Target, spermidine synthase: MTDHAQTTAPLDLPVYQHSLFAPHYQPFEGERWSLRLADMVLCPGYWTPPQLVMGMALLLRTDASGKTHTWMSMSPMETESQALGCLYASGHVVVMGLGMGWAAANAALNPAVSQVTVVEFDPEVIQVVEQSGVFAQLPDAVRQRVRIVNADAYTFVPDTPADTLLADIWLPLFGAGRAEEVRRMQANTGAHKVYFWGQEMVIADRLRRAGQAVTPDTVAAVVAELKLPLIGPAECADYAEKIRLAADKWLKAE

Starting nanobody: EVQLVESGGGLVQPGGSLRLSCAASGFTLERYDMAWYRQAPGKGRELVAGILFDGTTAYADSVKGRFTISRDNAKNTLYLQMNSLRPEDTAVYYCAADNVERRAADVGVHWGQGTLVTVSS

Predicted complex (target, then binder):
Amino acid sequence: MTDHAQTTAPLDLPVYQHSLFAPHYQPFEGERWSLRLADMVLCPGYWTPPQLVMGMALLLRTDASGKTHTWMSMSPMETESQALGCLYASGHVVVMGLGMGWAAANAALNPAVSQVTVVEFDPEVIQVVEQSGVFAQLPDAVRQRVRIVNADAYTFVPDTPADTLLADIWLPLFGAGRAEEVRRMQANTGAHKVYFWGQEMVIADRLRRAGQAVTPDTVAAVVAELKLPLIGPAECADYAEKIRLAADKWLKAE
Amino acid sequence: EVQLVESGGGLVQPGGSLRLSCAASGFTLERYDMAWYRQAPGKGRELVAGILFDGTTAYADSVKGRFTISRDNAKNTLYLQMNSLRPEDTAVYYCAADNVERRAADVGVHWGQGTLVTVSS
């Protein structure tokens, strides 16, 4: 085995190729926060088959007991579950939750976006992501569009109303009451376009409870019932199929 | 303590079969993405086969149709059935487990110690 086939790609599995901006994250080890690079990891996507991820960045938190947990990763699951919001964002974007800075950076790179306001409750997360250099990798004009506010997503009201709300403040992909939390944030920000992490699970769960198949028509009906102007149904022709693929993998029956 | 222990390697002639086992302790392997990797002398580590938490499997082209990954959740054990073995399958085989793509999961990129498979006349 020589240099190219062994070091750059596995023989037959797709290597994950980022379709949006992929920040370079510098590894570090701290008392509560660490950033590590996993050399080679086989990962499922949110709605795509398993792919091999090379050099996957992991942001890890160590709790008071010494246990270490994944806070976020640069996996296909994470990036796919955010990408539609970034692709169809416009105007003033309010991002609830900083994560690893990926969604905010990609929203800022969208030519339709004029300003990005990131709301993050934990000042340690802000410090870690700023030290990671994610935003420094953006062109100066794009970086100047991004500001980070240490505030509570549930109560934050921007000085200038949002056009787009991107909400990701949760560790579980799915939880009871999520749509109500997002309505509160939407009302506070004034956004007329919304994408929230796990919205596909909320839609699929309602359809399963109603005994209905996931189709464009049933998805549209659930979205109307949610009373949220969700990104997805109008923008993505195969959105119902994406919901079905994601839910089959990530939404398990109790 | 978390451990992965491989077994079942050995010397086998071309065309032969082996079944590798990977016994997991200290965690429930059903909740993890599991994989077999291999490393031939002087070469980098490469993916052989994976079985994800949802049961989805994936295989390297070089082993498709010859190797089968499976798990027995009751025994907390991962298997690799290797048939029609070729000299190029000679390598140390490693079991790996992770669930790093899921938020709040216990961080684990867990590796076993490896088991040697030699395919030679």

Residues are numbered sequentially along each chain, without an antibody scheme. The target site includes a hydrophobic stretch from Met40 to Pro50, a strand running through Thr68 and Thr70, an acidic pair at Glu78 and Asp168, and a helix bearing Lys249 and Trp250. The binder reaches it mainly through its CDR2 and CDR3 loops and nearby framework. However plausible they seem, all structures and binding effects here are computed, not measured. Each variant is made from the best design so far, called the parent.

Problem: Binder Phe53 rests against target Lys249 and Trp250, and binder Ala105 shares a backbone hydrogen bond with target Thr70. How does editing phenylalanine 53 to lysine and alanine 105 to threonine change binding?

Solution: It erodes predicted binding severely, and no reliable pose emerges. Putting a positive charge beside target Lys249 may be costly, but the two edits cannot be separated.

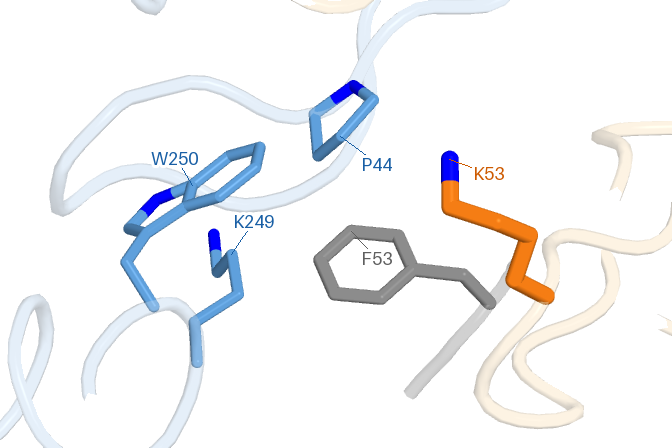
Phenylalanine 53 to lysine, with the old side chain gray, the new one orange, and target Pro44, Lys249 and Trp250 blue. Each close-up shows one of several predicted models, with close polar atoms joined by dashes; the text follows the consensus of the predictions, so the two can differ.

Problem: In CDR2, Leu52 touches target Leu42, Pro44 and Pro50, while Ala58 only grazes target Leu13. Would leucine 52 to alanine with alanine 58 to valine be a step backward?

Solution: No, a predicted step forward, and this variant becomes the parent. The pose shifts: Ala52 keeps both prolines, Val58 reaches target Pro14 and Leu42, and binder Ala35, Tyr37 and Asp98 gain contacts. Redistributing bulk probably seats the binder better on this hydrophobic surface.

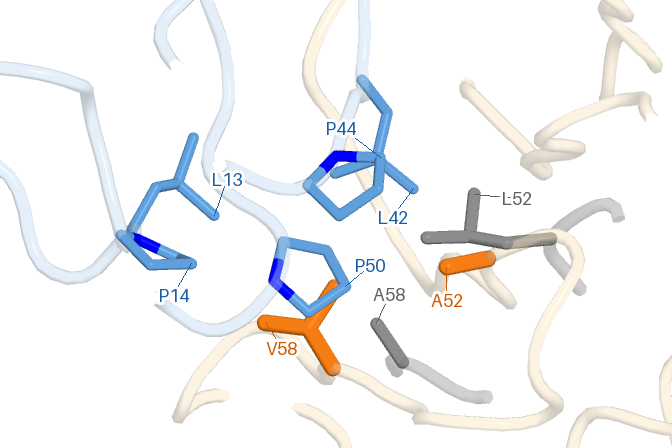
Leucine 52 to alanine and alanine 58 to valine, with target Pro14, Leu42, Pro44 and Pro50.

Problem: Val100 in CDR3 lies against target Met56 and Leu58. Would the valine 100 to asparagine variant bind more weakly than the parent, or more strongly?

Solution: More weakly, the prediction says. Asn100 loses both partners and merely brushes target Trp250, while binder Arg102 and Arg103 rearrange. A polar amide likely suits this greasy patch poorly.

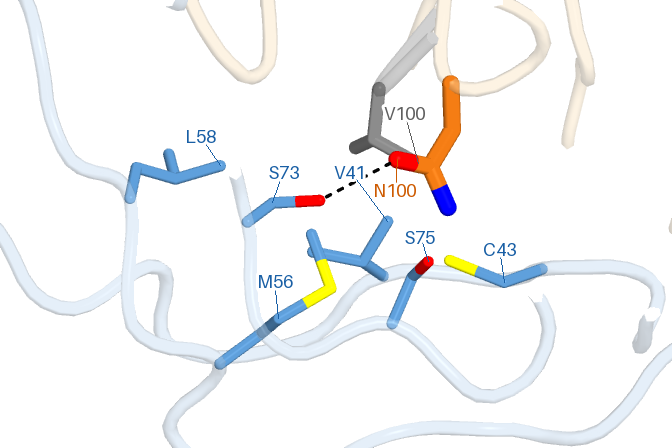
Valine 100 to asparagine, with target Val41, Met56 and Leu58.

Problem: Val109 in CDR3 contacts target Val41. Describe the change in predicted affinity from valine 109 to glutamate.

Solution: Predicted affinity falls sharply, leaving no trustworthy pose. The likely cause is the cost of burying a charge against a hydrophobic side chain.

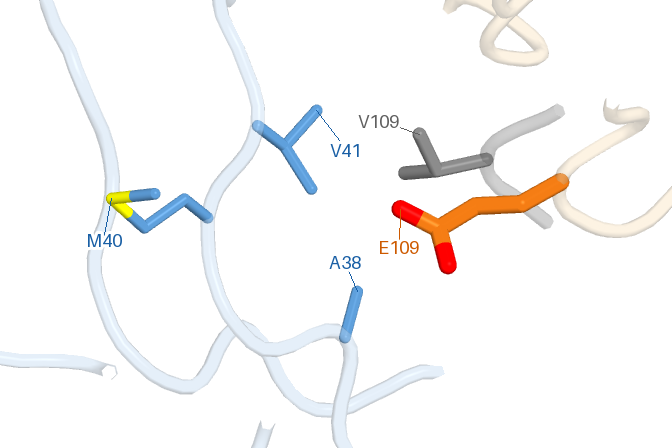
Valine 109 to glutamate, with target Ala38, Met40 and Val41.

Problem: Thr56 in CDR2 leans on target Pro50. Threonine 56 to aspartate: good idea or bad idea?

Solution: Neither, really. Predicted binding holds steady, and the parent stays. Asp56 still meets Pro50, suggesting that this contact tolerates another small polar side chain.

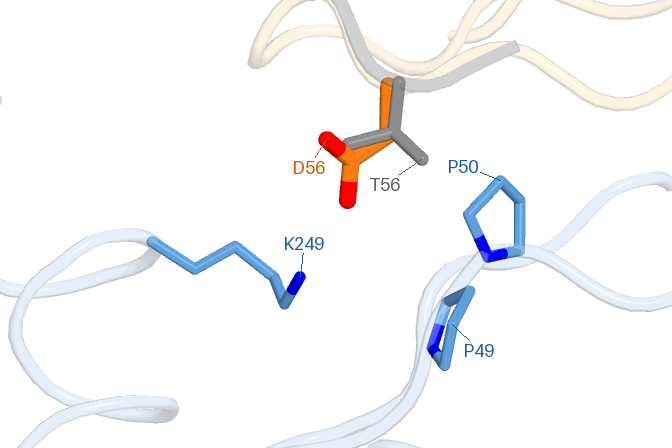
Threonine 56 to aspartate, with target Pro49, Pro50 and Lys249.

Problem: Binder Ala52 touches target Pro44 and Pro50, and its neighbor Phe53 touches target Pro44, Lys249 and Trp250. What do alanine 52 to phenylalanine and phenylalanine 53 to valine do to binding?

Solution: They erode predicted binding. Phe52 adds target Leu42, but Val53 has no stable partner, and binder Asp54 stops packing against target Lys249. A ring at 52 apparently cannot stand in for one at 53.

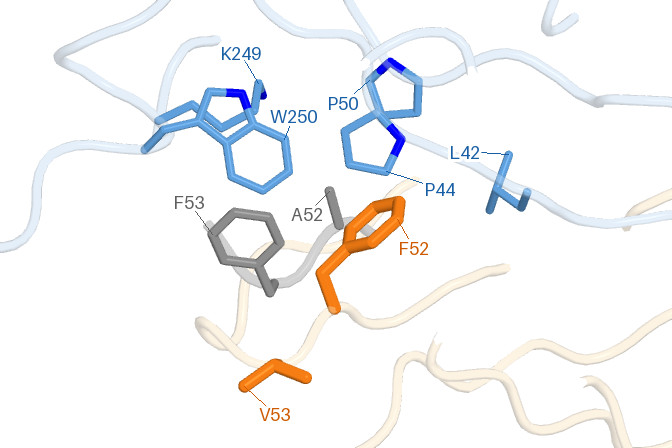
Alanine 52 to phenylalanine and phenylalanine 53 to valine, with target Leu42, Pro44, Pro50, Lys249 and Trp250.

Problem: Asp33 in CDR1 sits against target Cys43 and Pro44. Would aspartate 33 to phenylalanine be a step backward?

Solution: Yes, modelled binding worsens. Phe33 keeps Pro44 and reaches target Trp250, but binder Ala35, Tyr37 and Ala52 lose contacts. The ring may pry the neighboring surfaces apart.

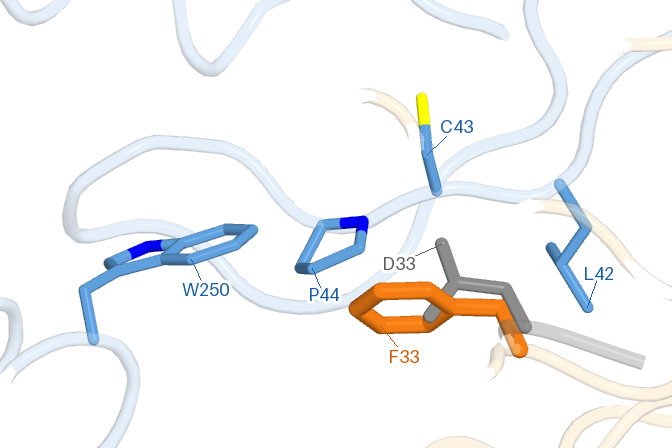
Aspartate 33 to phenylalanine, with target Cys43, Pro44 and Trp250.

Problem: Binder Asp33 contacts target Cys43 and Pro44. In CDR3, Arg103 touches target Leu171 and Pro172 and pairs backbones with Thr70. Would aspartate 33 to tyrosine with arginine 103 to valine make binding weaker or stronger?

Solution: Weaker binding is expected. Tyr33 keeps only Pro44, Val103 keeps Thr70 and Leu171, and binder Ala52 leaves both its prolines. Bulk at 33 is again a suspect, though not isolated here.

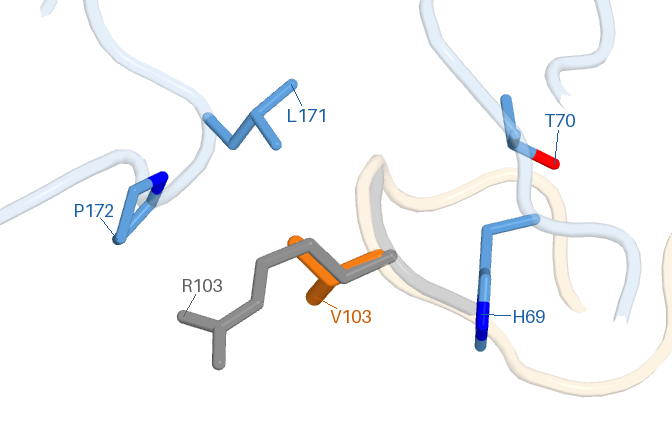
Arginine 103 to valine, with target Thr70, Leu171 and Pro172.

Problem: In CDR3, Glu101 touches target Trp250. Binder Arg102 forms salt bridges with target Glu78 and Asp168, hydrogen-bonds to the Trp170 backbone, and lies against Leu171 and Trp197. How does predicted affinity respond to glutamate 101 to tyrosine with arginine 102 to glutamine?

Solution: Predicted affinity falls. Tyr101 spreads over target residues including Cys43, Met56 and Met77, while Gln102 touches only Trp250 and binder Arg103 takes over the salt bridges. The new contacts seemingly fail to offset losing Arg102 and packing elsewhere.

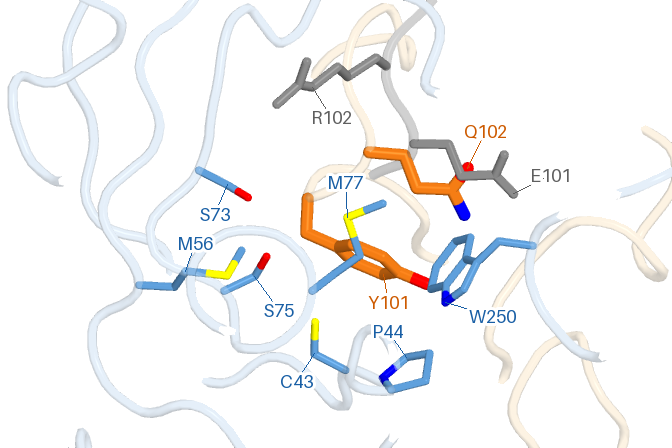
Glutamate 101 to tyrosine and arginine 102 to glutamine, with the old binder overlaid on the new pose near target Cys43, Met56, Met77 and Trp250.

Problem: Binder Asp33 meets target Cys43 and Pro44, and Ala104 in CDR3 pairs backbones with target Thr70. Aspartate 33 to leucine plus alanine 104 to methionine: good idea or bad?

Solution: Bad idea; predicted binding drops steeply. Both new residues keep the old contacts, although binder Ala35, Tyr37 and Leu47 lose packing. The contacts do not explain so large a drop.

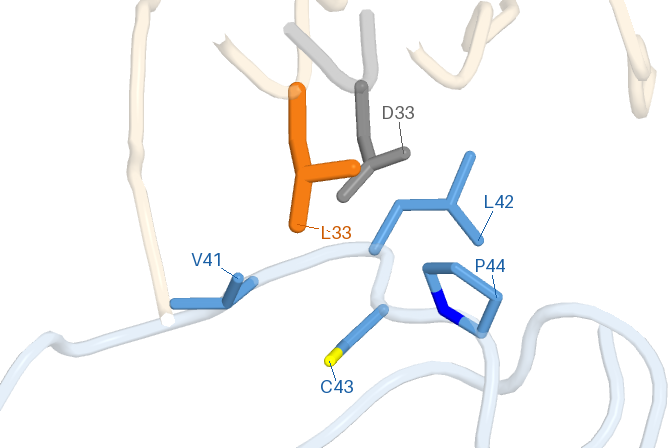
Aspartate 33 to leucine, with target Leu42, Cys43 and Pro44.

Problem: Ala35 in CDR1 nestles against target Leu42. Explain briefly how alanine 35 to valine changes binding.

Solution: It erodes computed binding. Val35 still touches Leu42, but the pose shifts, and binder Tyr37 and Leu47 part from target Leu52. There is probably too little room for a branched side chain.

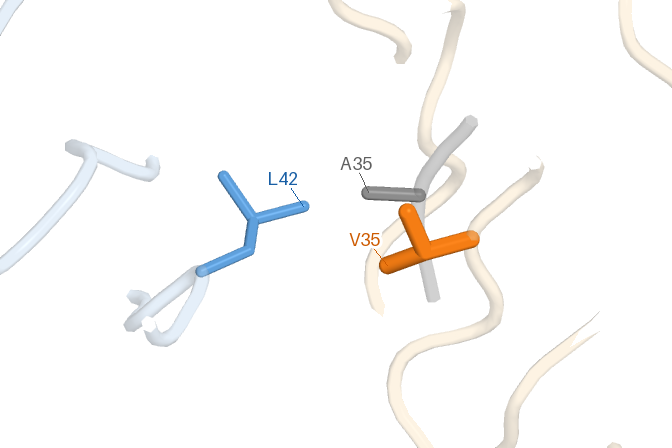
Alanine 35 to valine, with target Leu42.

Problem: Binder Asp33 touches target Cys43 and Pro44, and binder Arg102 bridges target Glu78 and Asp168. Would aspartate 33 to glutamate with arginine 102 to lysine be a step backward?

Solution: Yes, predicted binding worsens greatly, although both charges are preserved. Glu33 retains only Pro44, and Lys102 finds no lasting contact. Lysine may be unable to reproduce the hydrogen bonds of arginine's flat guanidinium group, though Glu33 could share the blame.

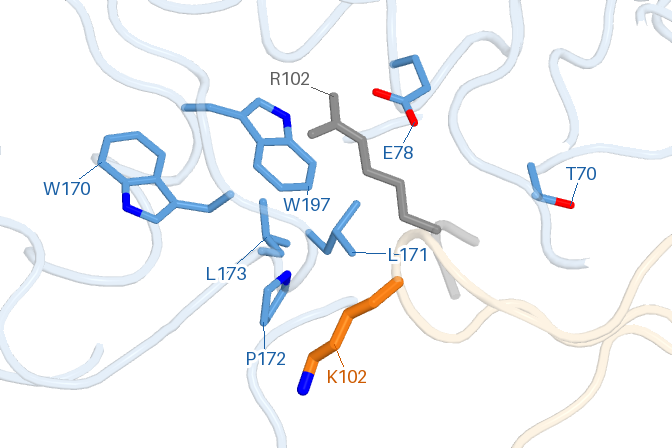
Arginine 102 to lysine, with target Glu78, Trp170, Leu171 and Trp197.

Problem: Val107 in CDR3 fits against target Leu60, Thr68 and His69. Would the valine 107 to proline variant bind more weakly or more strongly?

Solution: Far more weakly, by prediction. Pro107 touches only Thr68. Its rigid ring and missing backbone NH probably fit poorly alongside the target strand.

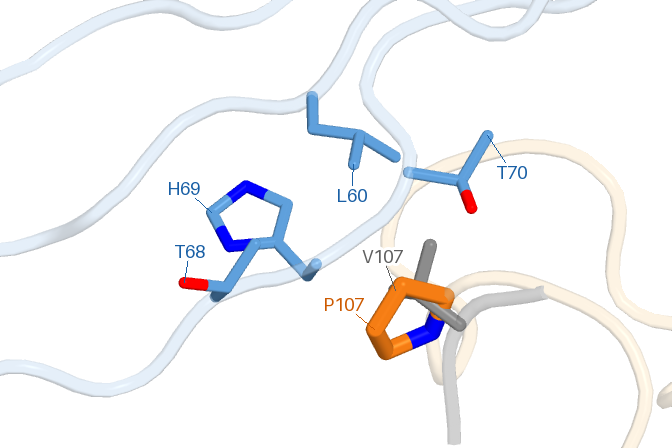
Valine 107 to proline, with target Leu60, Thr68 and His69.

Problem: Binder Ala104 bonds to the backbone of target Thr70, and binder Val109 touches target Val41. Describe the effect on predicted affinity of alanine 104 to asparagine with valine 109 to leucine.

Solution: Predicted affinity falls. Asn104 keeps the bond and adds target Leu171, but Leu109 only skims target Ala38 and Val41. Shape may matter at 109, although either edit could be responsible.

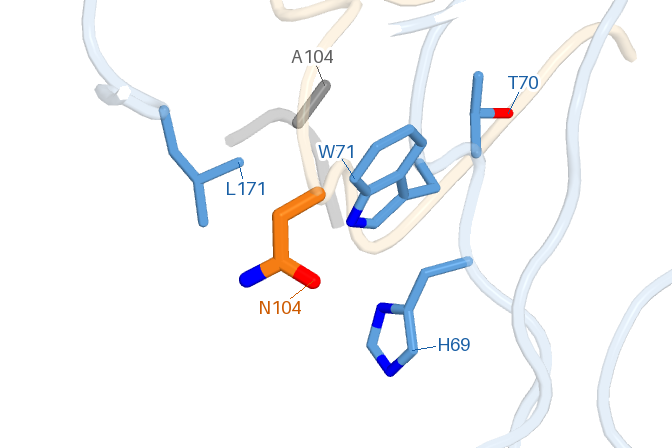
Alanine 104 to asparagine, with the old binder overlaid on the new pose near target Thr70 and Leu171.

Problem: Binder Arg103 pairs backbones with target Thr70 and rests on Leu171 and Pro172. Arginine 103 to glycine: good idea or bad?

Solution: Good idea; predicted affinity rises, and this variant becomes the parent. Gly103 keeps just the backbone bond, so contacts alone do not explain the gain. Perhaps removing a rival arginine lets binder Arg102 settle at the acidic pair. Valine also removed that rival, but came with tyrosine 33 and lacks glycine's flexibility.

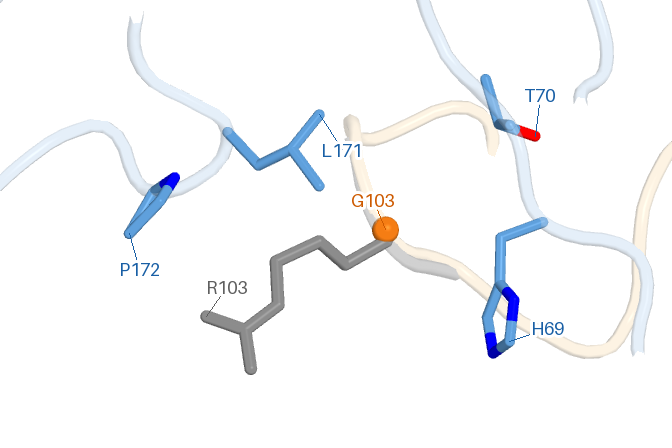
Arginine 103 to glycine, with target Thr70, Leu171 and Pro172.

Problem: Asp98 in CDR3 touches target Val41. How does aspartate 98 to leucine change binding?

Solution: It erodes predicted binding. Leu98 adds target Met56 and Leu58, but binder Ala35 loses target Leu42, and binder Tyr37 and Leu47 lose target Leu52. The local gain seems to unsettle the wider fit.

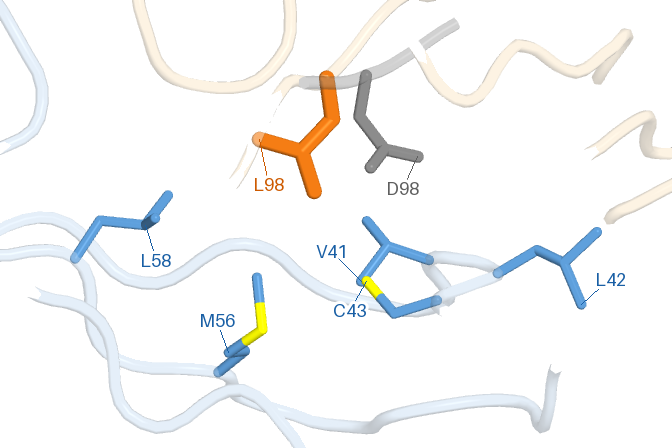
Aspartate 98 to leucine, with target Val41, Met56 and Leu58.

The best design carries leucine 52 to alanine, alanine 58 to valine and arginine 103 to glycine. It is predicted to bind far better than the starting nanobody, with a confidently modelled interface.

Final nanobody: EVQLVESGGGLVQPGGSLRLSCAASGFTLERYDMAWYRQAPGKGRELVAGIAFDGTTVYADSVKGRFTISRDNAKNTLYLQMNSLRPEDTAVYYCAADNVERGAADVGVHWGQGTLVTVSS

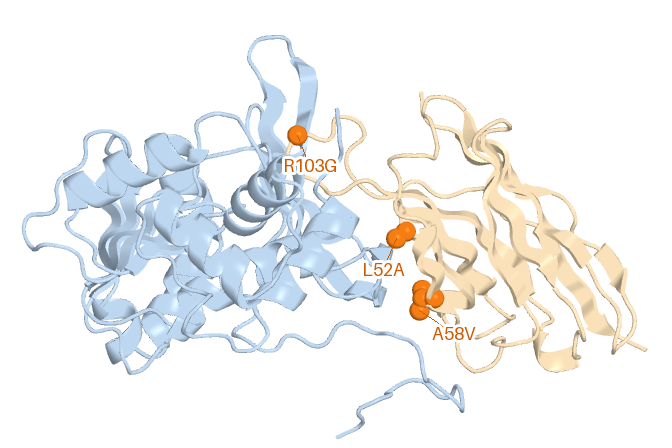
The whole final complex, with the target pale blue, the binder pale orange, and side chains that differ from the start as orange spheres.

Against the target's hydrophobic stretch, the predictions favor compact binder side chains: alanine at 35, and alanine at 52 paired with valine at 58, supported by framework Tyr37 and Leu47. They also favor keeping the aromatic ring at binder position 53 against target Lys249 and Trp250. Binder position 56 accepts threonine or aspartate.

In CDR3, they favor arginine at 102 for target Glu78 and Asp168, glycine at 103 and alanine at 104 along the backbone of target Thr70, and valines at 100, 107 and 109 against the target's strands.

The predictions argue against a polar side chain at binder position 100, a negative charge at 109, proline at 107, and greater hydrophobic bulk at 33, 35 or 98. Extra contacts at one position tend not to help when they loosen the packing around target Leu42 and Leu52.